Substitutions in an antibody against a helix-hairpin-helix protein

The target is a helix-hairpin-helix DNA-binding motif class 1 domain-containing protein from a Latescibacteria bacterium.

Target sequence: MIRAVEPPPADTISRKAPWGRLDLNRATEEELKDLPRIGPELARRIVSYRRENGPFRSVDDLLKVKGIGPKTLKQIRPFVEVAGK

Starting antibody Fv, numbered sequentially along each chain: VH: QVQLLESGGKLVKPGGSLRLSCAASGFTYSSNQDIWIRQAPGKGLEWISYISSSGSNKIYADSLMGRFTISRDNAKNSLYLQMNSLRTEDTAVYYCARRNLSLRDRQRGEEYPLHWGQGTLVTVSS VL: DIVMTQSPLSLPVTPGEPASISCRSSQSLVDIFGNDQLEWYLQKPGQSPQLLIYLASKRASGVPDRFSGSGSGTDFTLKISRVEAEDAGVYYCMQPLELPVTFGGGTKVEIK

Computed backbone of the complex, before any changes:
């Protein structure tokens, strides 16, 4: 049995994490509009991006969504999560 | 009406394995962040595992020493805890609990806290 | 991990009299929205824990107004203005601010 034996190494998963972050791969447009700096248009773009390109692999993939730059990402990051984050 | 209902608790011998299930219903928001909590007889409450809404991020208490695996099936609205190499000290009532996240409600100070199941008893004994 | 410390460990109370339970956290429980992430639970004998207070001071649905929560940051108090027989049990505080979720050690309220 491949995975029965060990948890992920500590250096890949934090044992402490803020709780209550929005999952970018499951959130609806309405829920995404609750994020700082995210209006109806950007929320729509986030949902369209994951539909067209597959699930986000990290929070940093938000930079690939038109209209989301580093400043906006910095403000959103505390409120969102994806695989491994 | 939101509901979490655990099942699968029973008597098992040390070294055995057991899978617990938690069926969820009635939750309106899409982001569901789930945990397992246990309580040994006469003892306090202990968080043991977390799983993210997508299922891609999992965290375990160090006390489990890699013996348990949390998982979810979002199509079935179900959460699972696979328990292997069970020991007598794993005897406890096991609760699933869920944060059904709304950032709007949280920002307003109106987010309802964790929702808890009723618990399922696991007994590990010779 | 955030350590939650409750006092007293045991609290015998005469029916009709007030009770007060303290919970202290090893670090601030204020979240990024300014809310105190602190919950109080009552576990009656033979039952699952039931929520009494959330966000430090808000009563859960169906909880009598004799229960009140107060405090902020790291110091929190649960008060029962007039203890009734059905209030007997173990009270726990819990922080849901970050993982791992952590609980106080419990305060056993006994009715004399």
């Amino acid at each position: 049995m491949i995975r029965a034996v060990e948890p992920p190494p500590a250096d890949t998963i934090s044992r402490k994490a803020p709780w209550g972050r929005l999952d970018l791969n499951r959130a609806t447009e309405e829920e995404l509009k609750d994020l700082p700096r995210i209006g109806p248009e950007l929320a729509r773009r986030i949902v369209s991006y994951r539909r067209e390109n597959g699930p986000f692999r990290s929070v940093d993939d938000l930079l690939k969504v038109k209209g989301i730059g580093p400043k906006t990402l910095k403000q959103i990051r505390p409120f969102v999560e994806v695989a491994g984050k | 009406q939101v509901q979490l209902l655990e099942s699968g608790g029973k008597l098992v011998k040390p070294g055995g394995s057991l899978r617990l299930s938690c069926a969820a219903s009635g939750f309106t928001y899409s982001s569901n962040q789930d945990i397992w909590i246990r309580q040994a007889p006469g003892k306090g409450l202990e968080w043991i595992s977390y799983i993210s809404s997508s299922g891609s991020n999992k965290i375990y208490a160090d006390s489990l020493m890699g013996r348990f695996t949390i998982s979810r099936d979002n199509a079935k609205n179900s959460l699972y805890l696979q328990m292997n190499s069970l020991r007598t000290e794993d005897t406890a009532v096991y609760y699933c609990a869920r944060r059904n996240l709304s950032l709007r409600d949280r920002q307003r100070g109106e987010e309802y806290p964790l929702h808890w199941g009723q618990g399922t008893l696991v007994t590990v004994s010779s | 991990d955030i350590v939650m410390t409750q006092s007293p460990l045991s609290l015998p109370v005469t029916p009709g009299e007030p009770a007060s339970i303290s919970c202290r956290s090893s670090q601030s429980l204020v979240d990024i929205f300014g809310n105190d992430q602190l919950e109080w639970y009552l576990q009656k004998p033979g039952q699952s824990p039931q929520l009494l207070i959330y966000l430090a001071s808000k009563r859960a649905s169906g909880v009598p107004d004799r229960f009140s929560g107060s405090g902020s940051g790291t110091d929190f108090t649960l008060k029962i203005s007039r203890v009734e027989a059905e209030d007997a049990g173990v009270y726990y505080c819990m922080q849901p601010l970050e993982l791992p979720v952590t609980f106080g050690g419990g305060t056993k309220v006994e009715i004399k």

None of these antibodies has been made or tested, so all structures and binding effects are predictions.

Trial 1 changes heavy Y to H at position 29, S to G at 30 and L to V at 103, with light L to V at 97. Y29 has no lasting contact, S30 grazes target E31, L103 rests against target D34, L35 and F79, and L97 hydrogen-bonds to target W19, backbone to backbone. Probably, these substitutions leave the antibody binding less tightly. No reliable pose emerges, so the cause is unclear.

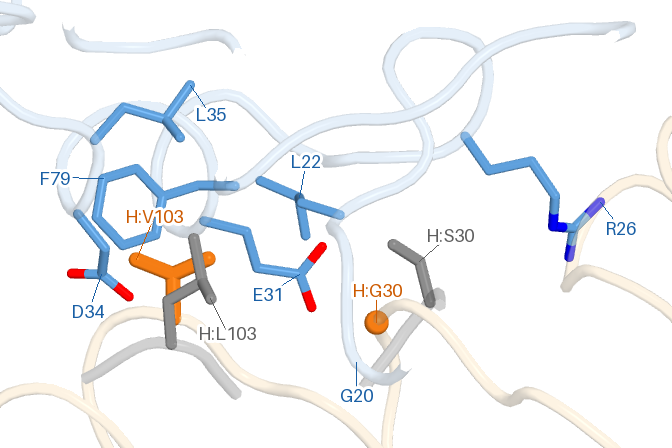
Heavy L103V and S30G near target E31, D34, L35 and F79, with old side chains gray, new ones orange and target residues blue. In every panel, a dashed line is a polar contact in that particular model; the text goes by what most predictions agree on, which may be fewer bonds.

Trial 2 changes heavy I to H at position 35, S to D at 54 and S to Y at 56. I35 touches target W19, S54 brushes target R26, and S56 has no steady partner. The set is predicted to weaken binding. The pose is again uncertain; polar histidine may suit the tryptophan less than isoleucine does.

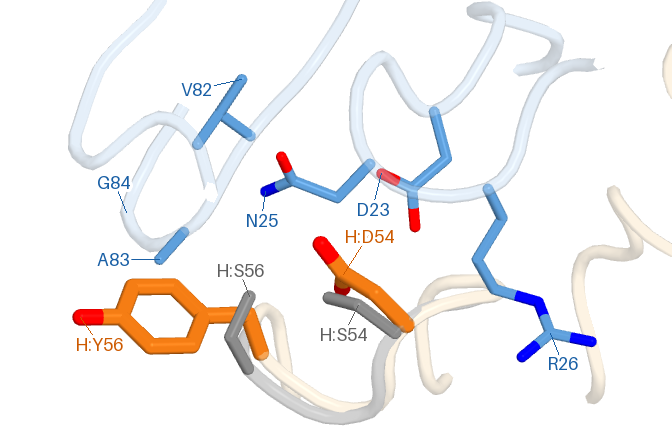
Heavy S56Y and S54D near target D23, N25 and R26.

Trial 3 changes heavy L to F at position 101, with light P to L at 96 and L to I at 97. L101 skims target G20, while P96 and L97 meet target W19. With these in place, the target is modelled as engaged far better, and this becomes the current lead. F101 covers target G20, R21 and L22, both light positions keep their contacts, and heavy S31 and S52 gain hydrogen bonds to target E31 and D23, respectively. The broad ring may fit this loop better, though its contribution is not isolated.

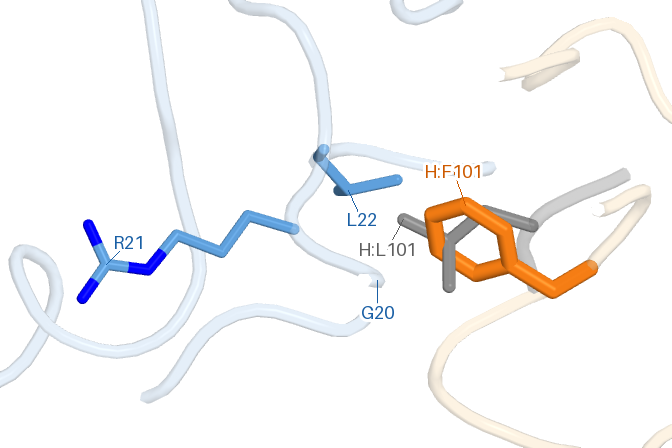
Heavy L101F with target G20, R21 and L22.

Trial 4 changes heavy S to N at position 31, in CDR-H1, where serine hydrogen-bonds to target E31. Probably, this leaves the antibody binding more tightly, and it is carried forward. N31 lies against target L22 and bonds to the backbone of D23. The longer amide plausibly reaches this loop better, outweighing losses that include heavy F101's contact with L22.

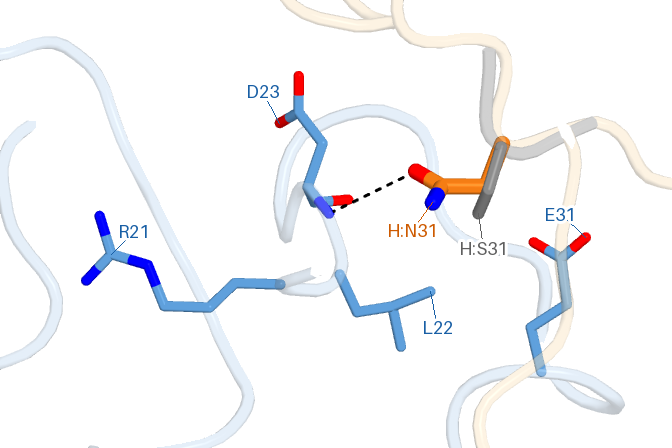
Heavy S31N with target L22, D23 and E31.

Trial 5 changes heavy Y to V at position 29, S to G at 30, Y to R at 50 and S to G at 54. Y29 grazes target E31, and S30 bonds to it. Y50 touches target W19 and bonds to E81, while S54 bonds to target D23 and touches N25. The set greatly weakens predicted binding. R50 forms a salt bridge with E81, but the pose shifts and the glycines lose the serines' bonds. One new charge pair seems poor compensation.

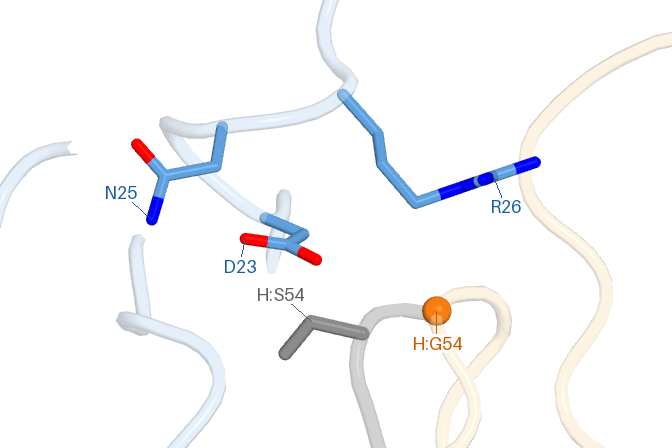
Heavy S54G with target D23, N25 and R26.

Trial 6 changes heavy S to V at position 30, Q to R at 107 and Y to Q at 112, with light L to R at 96. S30 bonds to target E31, L96 touches target W19, and Q107 and Y112 have no stable contacts. With these in place, the target is expected to be engaged better, and this becomes the current lead. V30 leans on target R26, R107 bonds to the backbone of target D34, R96 still meets W19, and Q112 stays free. The arginines may help, since their charge suits both acidic surfaces and aromatic rings.

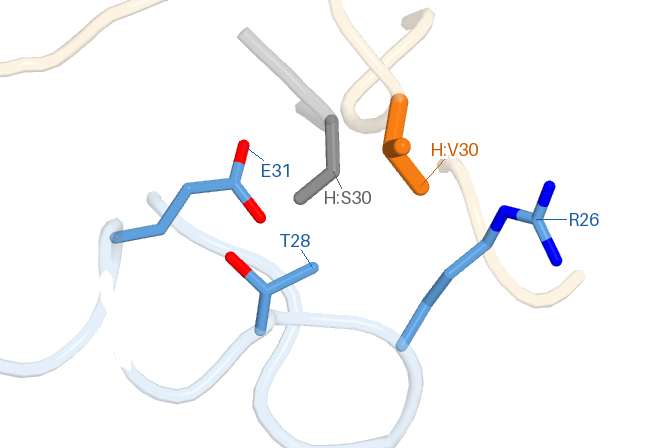
Heavy S30V with target R26, T28 and E31.

Trial 7 changes heavy S to R at position 52 and N to V at 57, with light I to L at 32. S52 bonds to target D23, N57 bonds to target E81 and touches A83, and I32 meets target F79. Probably, these leave the antibody binding far less tightly. R52 merely rests against D23, V57 grazes target T12, and L32 moves to target P78. Heavy Y50, S53 and S54 also lose bonds, suggesting that CDR-H2 needs small polar residues here.

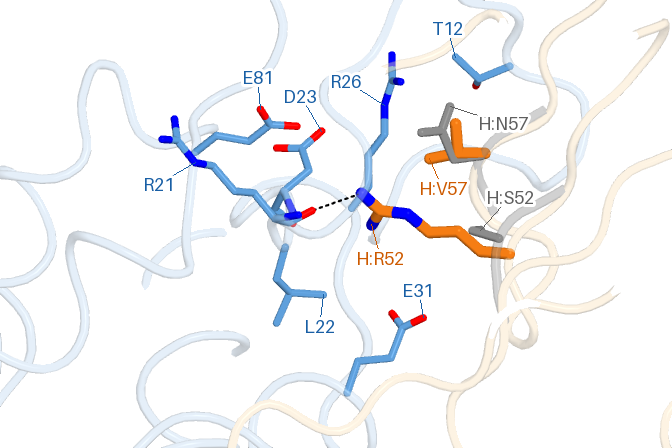
Heavy N57V and S52R with target T12, D23 and E81.

Trial 8 changes heavy Y to L at position 50, where tyrosine touches target W19 and bonds to E81. This sharply weakens predicted binding. Leucine still meets W19 but cannot bond to E81, and heavy Q33, S52 and S53 lose bonds to target R21 or D23. Tyrosine's ring and hydroxyl apparently hold the surrounding network together.

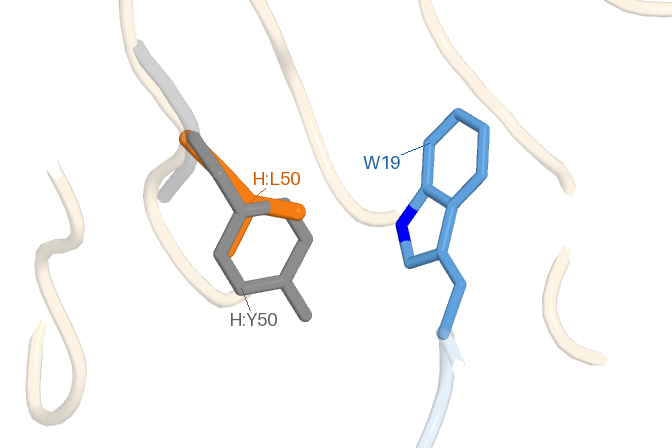
Heavy Y50L with target W19.

Trial 9 changes heavy N to S at position 31 and R to Y at 106, with light R to L at 96. N31 now bonds to the target R21 backbone and touches L22, R106 bonds to the target G20 backbone, and R96 meets target W19. With these in place, the target is modelled as engaged far worse. S31 contacts L22 and D23, Y106 lies against target P18, and L96 bonds to W19 through its backbone. The pose shifts, perhaps explaining why heavy Q33, Y50 and S52 lose bonds despite gains elsewhere.

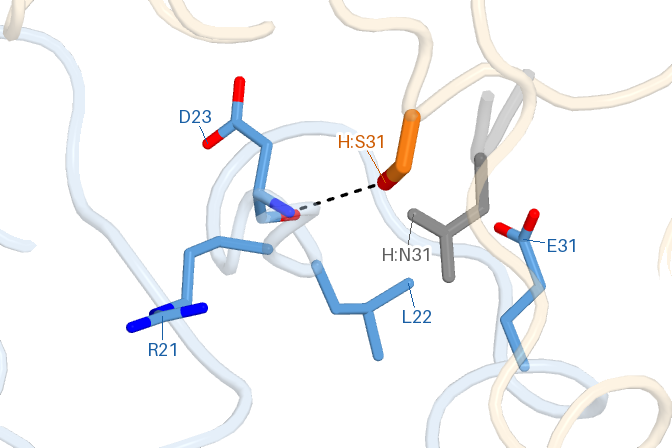
Heavy N31S with target R21, L22 and D23.

Trial 10 changes heavy I to P at position 59 and L to N at 103, with light E to L at 98. I59 and E98 brush the target loop around A17, while L103 covers target D34, L35 and F79. Probably, these leave the antibody binding much less tightly. The pose shifts, P59 loses contact, L98 meets target P18, and N103 keeps only D34. Polar asparagine is likely a poor partner for L35 and F79.

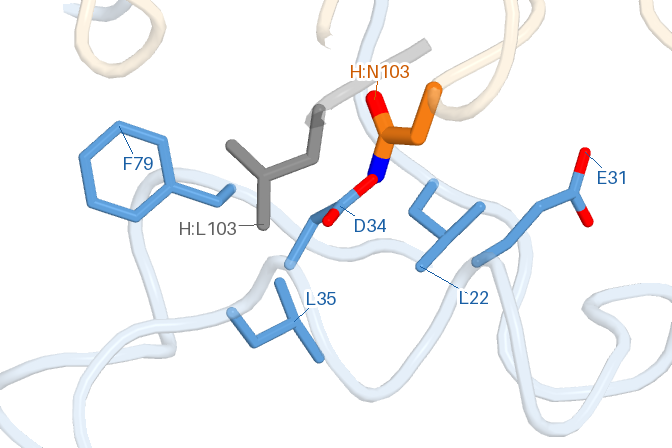
Heavy L103N with target D34, L35 and F79.

Trial 11 changes light P to F at position 100, which rests against target K16. This greatly weakens predicted binding. No dependable pose results; proline's rigidity may shape CDR-L3, or phenylalanine may be too bulky.

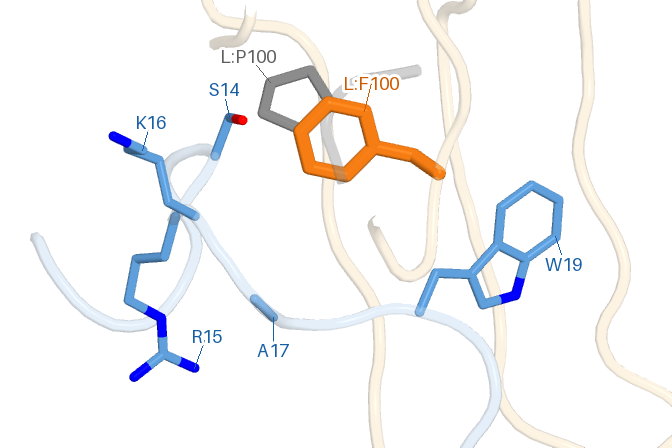
Light P100F near target K16, A17 and W19.

Trial 12 changes heavy V to S at position 30, with light I to F at 32 and I to L at 97. These touch target R26, F79 and W19, respectively. With these in place, the target is expected to be engaged about as well as by the current lead, which stays. S30 only grazes R26 and E31, while F32 and L97 preserve their contacts. These positions seem tolerant, though effects could cancel.

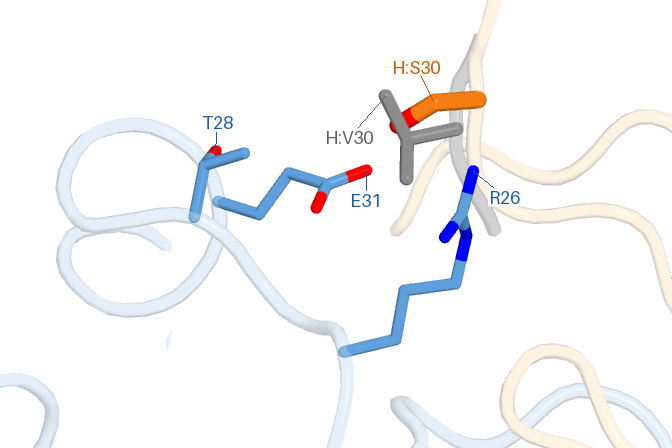
Heavy V30S with target R26, T28 and E31.

Trial 13 changes heavy I to V at position 35 and S to L at 56, with light F to Y at 33 and L to D at 99. I35 and L99 flank target W19, and L99 also bonds to the target A17 backbone. S56 bonds to target N25 and touches A83, and F33 meets target F79. Probably, these leave the antibody binding far less tightly. The pose is unresolved, but an acid beside W19 is a plausible liability.

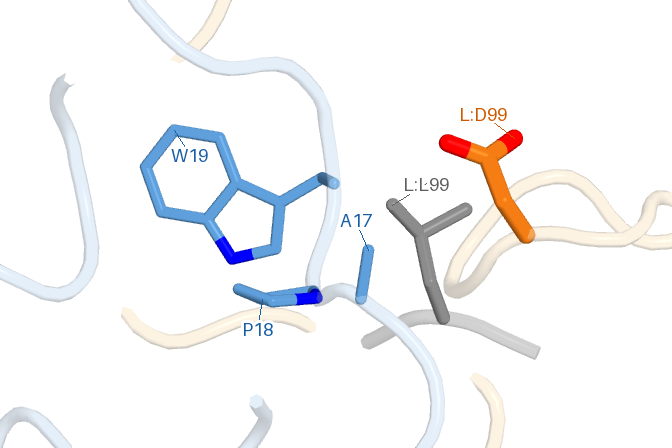
Light L99D with target A17, P18 and W19.

Trial 14 changes heavy V to S at position 30 and N to S at 57, with light R to L at 96. V30 touches target R26, N57 meets target E81 and A83, and R96 touches target W19. The set weakens predicted binding. S30 bonds to target E31 and L96 keeps W19, but S57 holds only A83. Since trial 12 tolerates S30, the lost E81 bond or the missing arginine is the likelier cause.

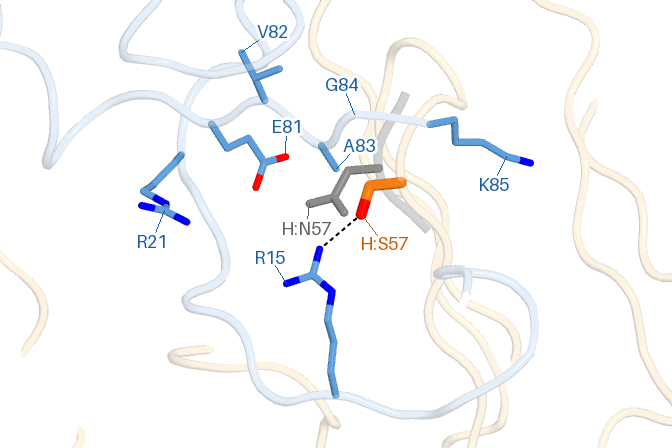
Heavy N57S with target E81 and A83.

Trial 15 changes heavy I to R at position 35, beside target W19. With arginine in place, the target is predicted to be engaged far worse. No credible pose appears. As the histidine and valine variants also fare poorly, albeit alongside other substitutions, this site may need isoleucine's particular hydrophobic shape.

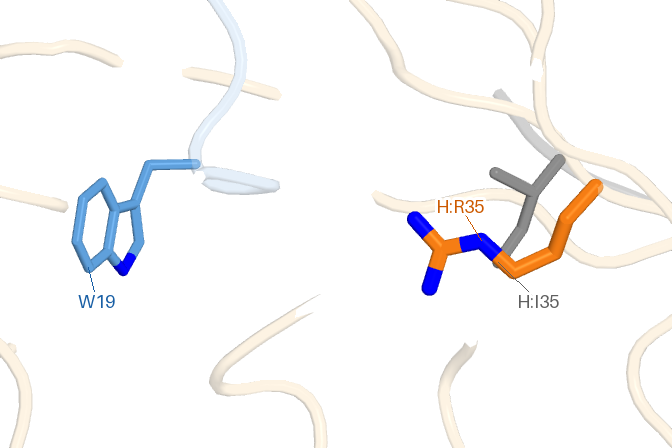
Heavy I35R near target W19.

The best design overall comes from trial 6, with a confidently modelled interface and far better predicted binding than the start. It carries heavy S30V, S31N, L101F, Q107R and Y112Q, and light P96R and L97I.

Final sequence: VH: QVQLLESGGKLVKPGGSLRLSCAASGFTYVNNQDIWIRQAPGKGLEWISYISSSGSNKIYADSLMGRFTISRDNAKNSLYLQMNSLRTEDTAVYYCARRNFSLRDRRRGEEQPLHWGQGTLVTVSS VL: DIVMTQSPLSLPVTPGEPASISCRSSQSLVDIFGNDQLEWYLQKPGQSPQLLIYLASKRASGVPDRFSGSGSGTDFTLKISRVEAEDAGVYYCMQRIELPVTFGGGTKVEIK

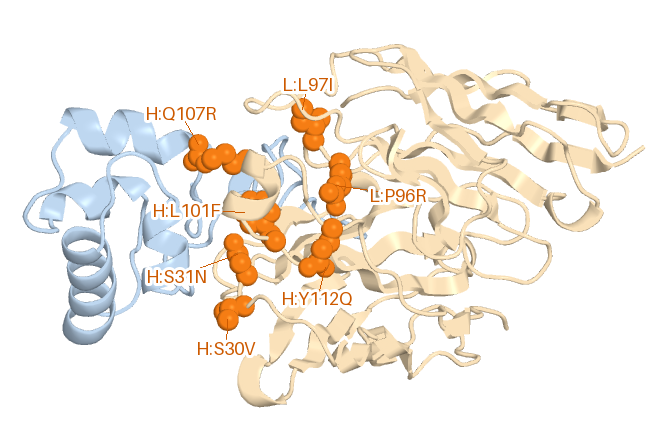
The final complex, with the target pale blue, the antibody pale orange and side chains that differ from the start as orange spheres.

The predictions favor enclosing target W19 with hydrophobic side chains, including heavy I35 and Y50 and light L99, with heavy Q33 and light R96 alongside and light P100 preserved. They favor heavy N31 and F101 along target G20 to L22, and heavy L103 against target L35 and F79. Target D23, N25 and E81 suit hydrogen-bonding partners: heavy Y50, N57 and the CDR-H2 serines. The acidic patch at target E30 and D34 suits heavy R104 and R107.

Heavy position 30 and light positions 32 and 97 appear to allow some variation. The clearest changes to avoid are heavy I35R, heavy Y50L and light P100F, each predicted to be costly alone. Combined substitutions also caution against disturbing the polar CDR-H2 network or making heavy position 103 polar.